The surface covered by the nanobody on its target, a class I SAM-dependent methyltransferase, consisted mostly of strands and loops, with a smaller contribution from helices. It was largely polar, mixing acidic and basic side chains with scattered hydrophobic ones.

Target sequence: MSEDSLQKLFGNIDIYLFDQLLKGRLIPGMRVLDAGCGSGRNLVYFLRNGYEVFGVDQSEEAIGEVRKLASVLAPHLPANNFRVEPVEQMSFGTEANSQQQTVNGKATSAPAGAEEKNASEAFDVVISSAVLHFARDEEQWQAMIDEMWRVLRPGGIFFARLASTIGMEDRIELIEGRRFHLPDGSDRFLVDEAMLRRVTATAGGKFIEPIKTTVVENLRAMTTWVVKK

Starting nanobody sequence: QVQLQESGGGLVQPGGSLRLSCAASGSSFRIEKMGWYRQAPGKQRELVAAINSDLIARYADSVKGRFTISRDNAKNTVYLQMNSLKPEDTAVYYCTAVLYHEEGTYWGQGTQVTVSS

The predicted pose of the binder on its target:
């Protein structure tokens, strides 16, 4: 038995998310939402190790793949923990109705036995890894933040990795608003430090570690944003 | 999880043309943007052209009007038509791909283009 590799245990986990595990901030039994989960690259460890795992992504194919992954690694988890939904409009936190709601009107809050507070405070951890920089504009970006914050429990951790202008100000070209051409050929929605501090303060959040940024080959900057609700 | 395979490089005379191709393969990927970079001996790597999934293209100033990037979304393949080639276009040309939900850029191994009489 020679295959106890870190790859098998963790998959392709974001190394800054792994750092949160090393710091003891994420412990078994927590409810973890990966908002924009893709095919589940961040989820292998959580699925193997006693977390209650959830995910949303707009891609039906990606959700099919993460449901298959979960059926192997954590077969006790409902398939409905993984949903084909945009991050800016998640059905989590409306559990008073216990239904995926898409109707010609707004979703309704029922006076069900479950507290609305408990429904809106569903998750101990919300992960947004390499998602927010694909926003079309500030409105979509803020809507994604508002939804992720809504479903985060008070005292819960919001973890994000996203592209930023930090350390790249002289190498990026403005398209419009906060969208830029980057030297790696991509177009991205970029935050700066002032924006992250303002958004954190407006939401009533608190930083639990400094904003950290890595500039990669002068092609892009990736910023880690970790806050508590 | 994605491999990029370039082809179409070679030796050509000034004023000539070449067409580069790059196919992406692998599992479980959605490509947001593909492109071409080049690196000449002793110089830094530079963007040549990029094209997104909506087929909107961008070019370096040094190649505008001479190079055309195109993309076949069904084949996950990007092409670079290089016309009116100059000795200054001599470089290794690298294919790139940017995927949704990933932070980095995938790179091919490169194909040599040499413009010499």

The structures, and the verdicts on whether a substitution strengthened, weakened or maintained binding, came from computation and not from experiment. Residues were numbered sequentially along each chain, without an antibody numbering scheme. Each variant was made from the running best, initially the starting design, and compared with it.

Substituting T to S at position 105, in CDR3, was predicted to leave binding about the same. The threonine had donated a hydrogen bond to target D184, and the serine bonded to the backbone of that residue. Serine keeps the hydroxyl of threonine but lacks its methyl group, which therefore seemed to add little here. The substitution was not carried forward.

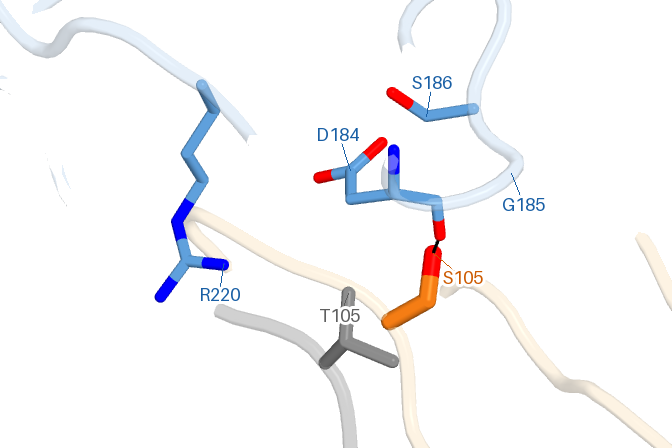
T to S at position 105, with the old side chain in gray, the new one in orange, and target D184, G185, S186 and R220 in blue. These views use one predicted model apiece and draw its polar contacts as dashes; the text follows the consensus of the predictions, so the two can differ.

With E to Y at position 32, in CDR1, the nanobody was predicted to bind worse. The glutamate had rested against target F134. An aromatic ring might seem a natural partner for phenylalanine, but the variant could not be placed reliably on the target. The added bulk or the lost charge may have been responsible, and E32 was retained.

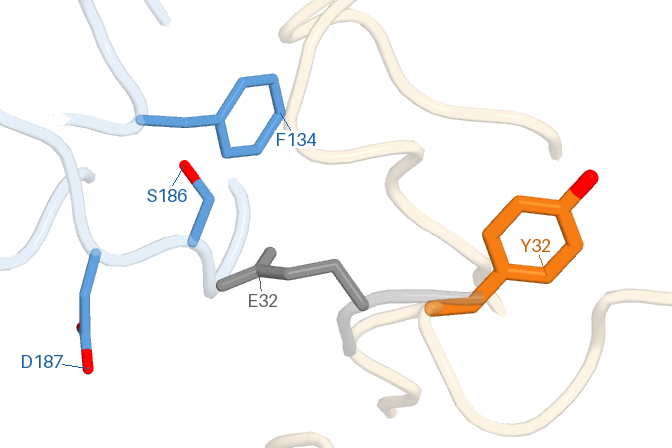
E to Y at position 32, laid onto the earlier design's pose beside target F134, S186 and D187.

The predicted effect of S to G at position 28, also in CDR1, was neutral. The serine had formed a hydrogen bond with E65 on a target helix, whereas the glycine only grazed target S39 and E65. That bond appeared dispensable, but its removal brought no advantage, and the running best kept S28.

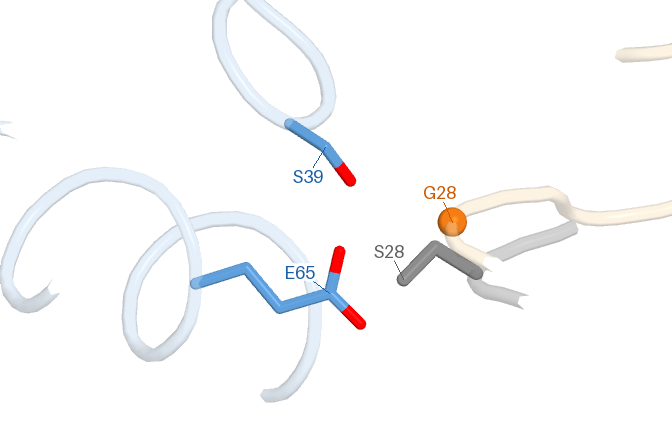
S to G at position 28, with target S39 and E65.

Changing E to M at position 103, in CDR3, was predicted to impair binding. The glutamate had formed a salt bridge with target R161 and lain against M222, while its backbone was hydrogen-bonded to target R220. The model gave no dependable arrangement for the variant. Methionine is roughly as long but uncharged, which suggested that pairing with R161 was worth more than any repulsion from nearby target D14. E103 stayed.

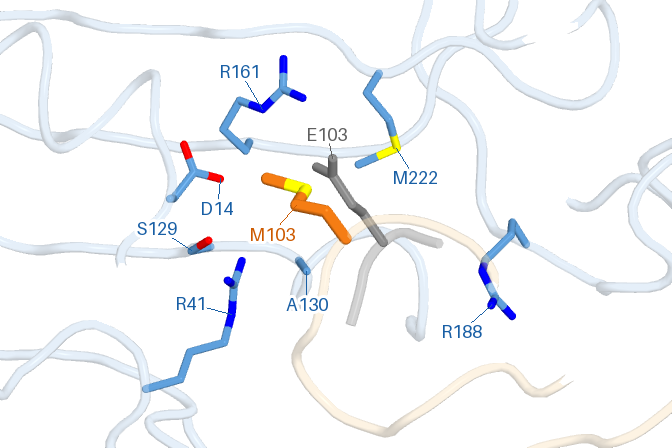
E to M at position 103, among target residues including D14, R161, R188 and M222.

A variant with S to K at position 28 was less likely to bind, by the model. Lysine could in principle have replaced the serine's hydrogen bond to target E65 with a salt bridge, but the complex was too uncertain to show any such pairing. Since glycine had been tolerated, the length or charge of lysine was a likelier cause than the missing hydroxyl. The variant was dropped.

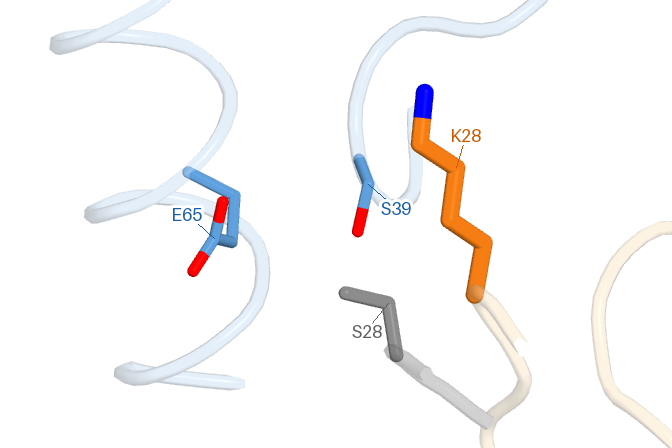
S to K at position 28, with target S39 and E65.

Substituting R to L at position 58, in CDR2, was expected to hurt. The arginine had packed against H181 on a target strand, and the leucine variant had no well-defined placement. A shorter, purely hydrophobic side chain apparently could not stand in for arginine, so the running best was unchanged.

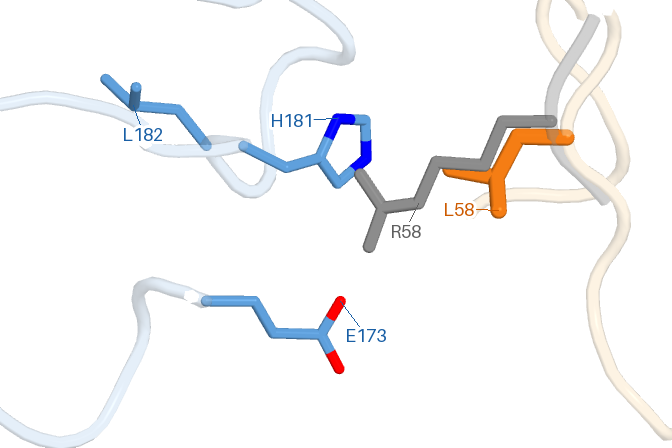
R to L at position 58, with target E173, H181 and L182.

For R to N at position 58, the predicted effect was also negative. It was unclear what replaced the contact with target H181, because the binding mode was again unresolved. With both a hydrophobic and a polar replacement disfavored, the position seemed to need the reach, flat guanidinium group or positive charge of arginine, which was kept.

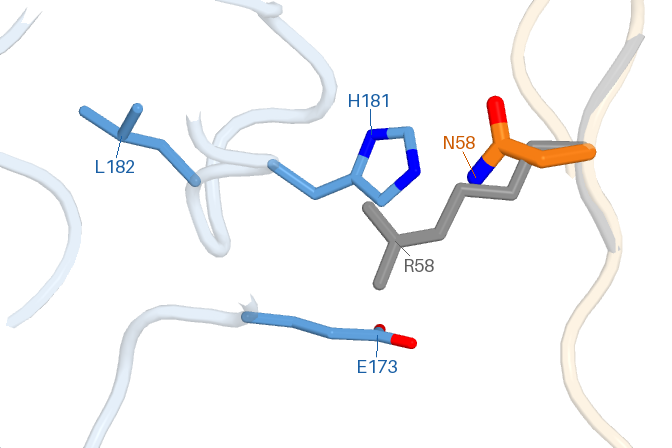
R to N at position 58, laid onto the earlier design's pose beside target E173, H181 and L182.

The variant carrying Y to I at position 100, in CDR3, was predicted to bind worse. The tyrosine had lain against target F134, but no trustworthy contacts could be read for isoleucine. A branched aliphatic side chain probably offered F134 a poorer surface than a broad aromatic ring did. Y100 remained.

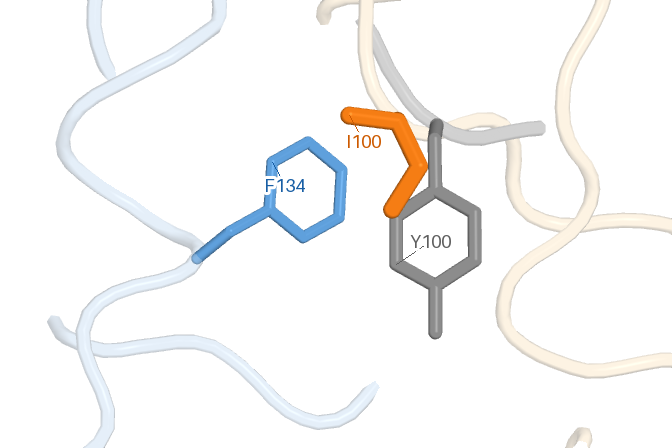
Y to I at position 100, with target F134.

Changing T to L at position 105 made binding less likely, by the model. Leucine has no hydroxyl to preserve the hydrogen bond with target D184, and it is larger than either threonine or serine. Either difference could have mattered, and the uncertain placement of the variant did not separate them. The starting design was still the running best.

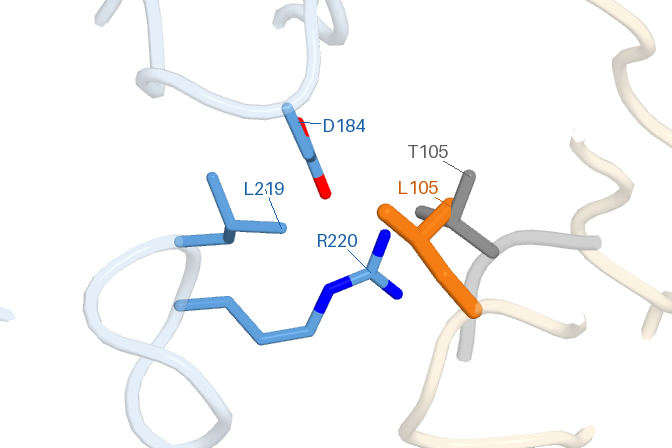
T to L at position 105, with target D184, L219 and R220.

Substituting V to E at position 98, in CDR3, was predicted to improve binding greatly. The valine had simply touched target S186, whereas the glutamate formed salt bridges with target R188 and R220. Pairing with these arginines plausibly outweighed the cost of bringing a negative charge close to target D184.

The surrounding contacts shifted as well. Binder E32 gained a salt bridge with target R188. Binder K33 exchanged its salt bridge with target D187 for one with D184, and its hydrogen bond moved from the backbone of target G185 to that of D184. Binder Y37 also lost its hydrogen bond to the G185 backbone. The gain may thus have reflected a reorganized network of charges. This variant became the running best.

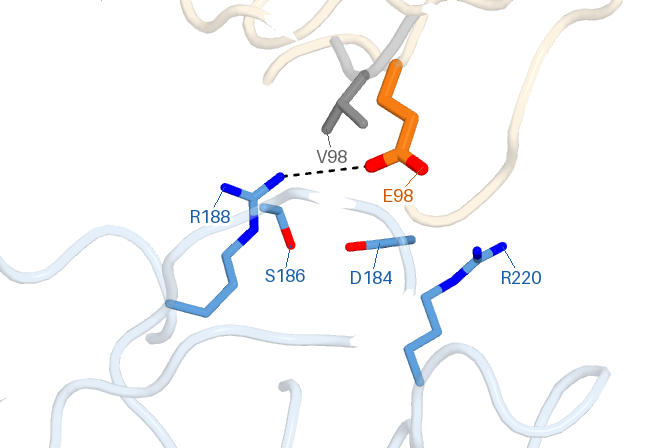
V to E at position 98, with target D184, S186, R188 and R220.

On that background, T to V at position 105 was expected to help. The threonine had by then been hydrogen-bonded to target R220, while the valine made no persistent contact with the target. Elsewhere, binder H101 gained a hydrogen bond to the backbone of target A130. The contacts at position 105 did not explain the improvement. Unlike leucine, valine keeps the size and branching of threonine and may have favored a suitable CDR3 shape, although leucine had been tried only before E98 was present. V105 was carried forward with E98.

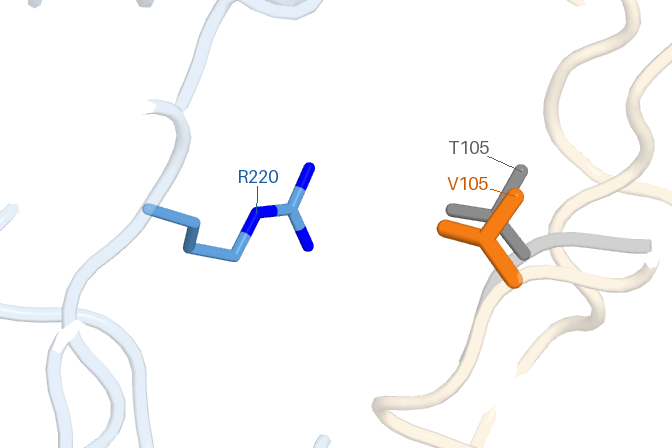
T to V at position 105, with target R220.

The predicted effect of Y to N at position 100 was strongly negative. The ring that had met target F134 was gone, and the model no longer settled on a credible complex. Together with the isoleucine result, this suggested a need for a large aromatic side chain, which a small polar amide could not meet. The running best kept Y100.

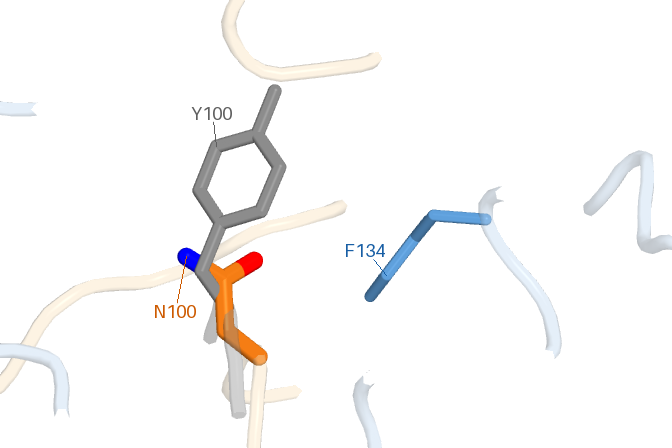
Y to N at position 100, with target F134.

With H to Y at position 101, in CDR3, the nanobody was predicted to bind better. The histidine had packed against target G36 and V131 and formed hydrogen bonds with target D57 and the A130 backbone, while its own backbone bonded to target R41. The tyrosine showed none of these hydrogen bonds, but fitted against target G36, D57, V131 and F134. Broader packing by the larger ring apparently more than repaid the lost polar contacts. Y101 joined E98 and V105 in the running best.

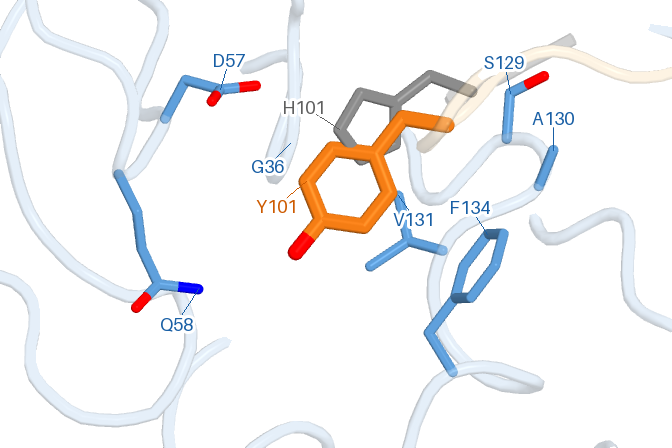
H to Y at position 101, among target residues including G36, D57, A130, V131 and F134.

Substituting E to D at position 32 was predicted to impair binding. Like the glutamate, the aspartate touched target F134 and formed a salt bridge with target R188, so the contacts alone did not account for the result. The shorter side chain may have reached the same partners with poorer geometry. E32 was retained.

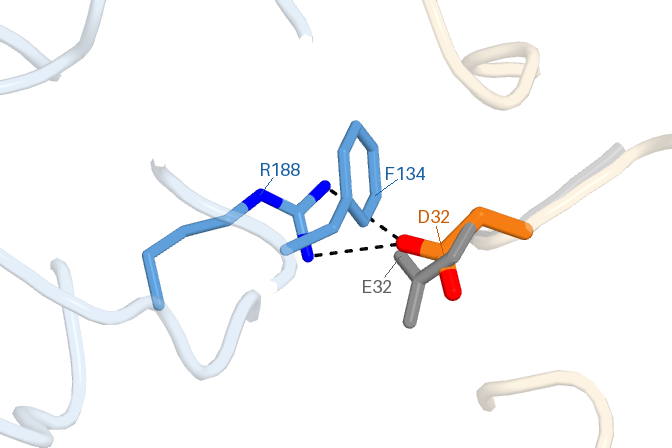
E to D at position 32, with target F134 and R188.

The best design overall combined V to E at position 98, H to Y at position 101 and T to V at position 105, all in CDR3. It was predicted to bind far better than the starting design, and its interface was modelled with confidence.

Final nanobody sequence: QVQLQESGGGLVQPGGSLRLSCAASGSSFRIEKMGWYRQAPGKQRELVAAINSDLIARYADSVKGRFTISRDNAKNTVYLQMNSLKPEDTAVYYCTAELYYEEGVYWGQGTQVTVSS

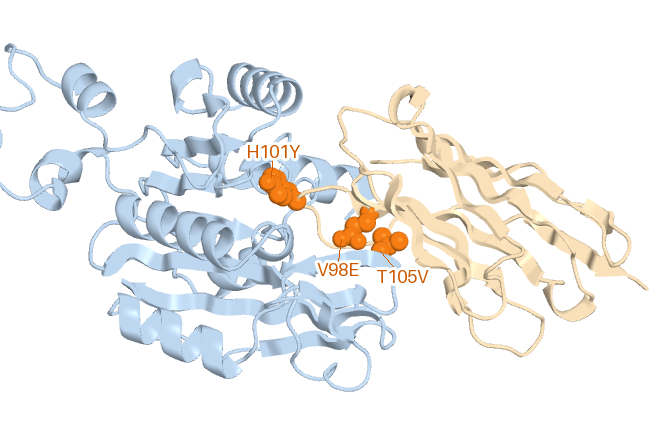
The whole final complex, with the target in pale blue, the binder in pale orange and the side chains that differ from the start as orange spheres.

Taken together, the predictions favored a binder that met the target's arginines with glutamates and its hydrophobic patch with aromatic rings. Binder E98, the source of the largest predicted gain, paired with target R188 and R220. Binder E32 also paired with R188, binder E103 with target R161, and binder K33 with target D184. Tyrosines at binder positions 100 and 101 lay against target F134, with Y101 extending across G36, D57 and V131. Arginine was preferred at binder position 58, beside target H181. Position 105 suited a compact side chain, with valine favored over threonine once E98 was present, and position 28 accepted serine or glycine.

The predictions argued against removing the ring at binder position 100 or the charge at 103, shortening the arginine at 58, replacing the glutamate at 32 with a shorter acid or a bulky ring, and placing lysine at 28 or leucine at 105. Individual hydrogen bonds at positions 28, 101 and 105 could be given up, so well-placed charges and aromatic packing appeared the better guides to predicted binding on this surface.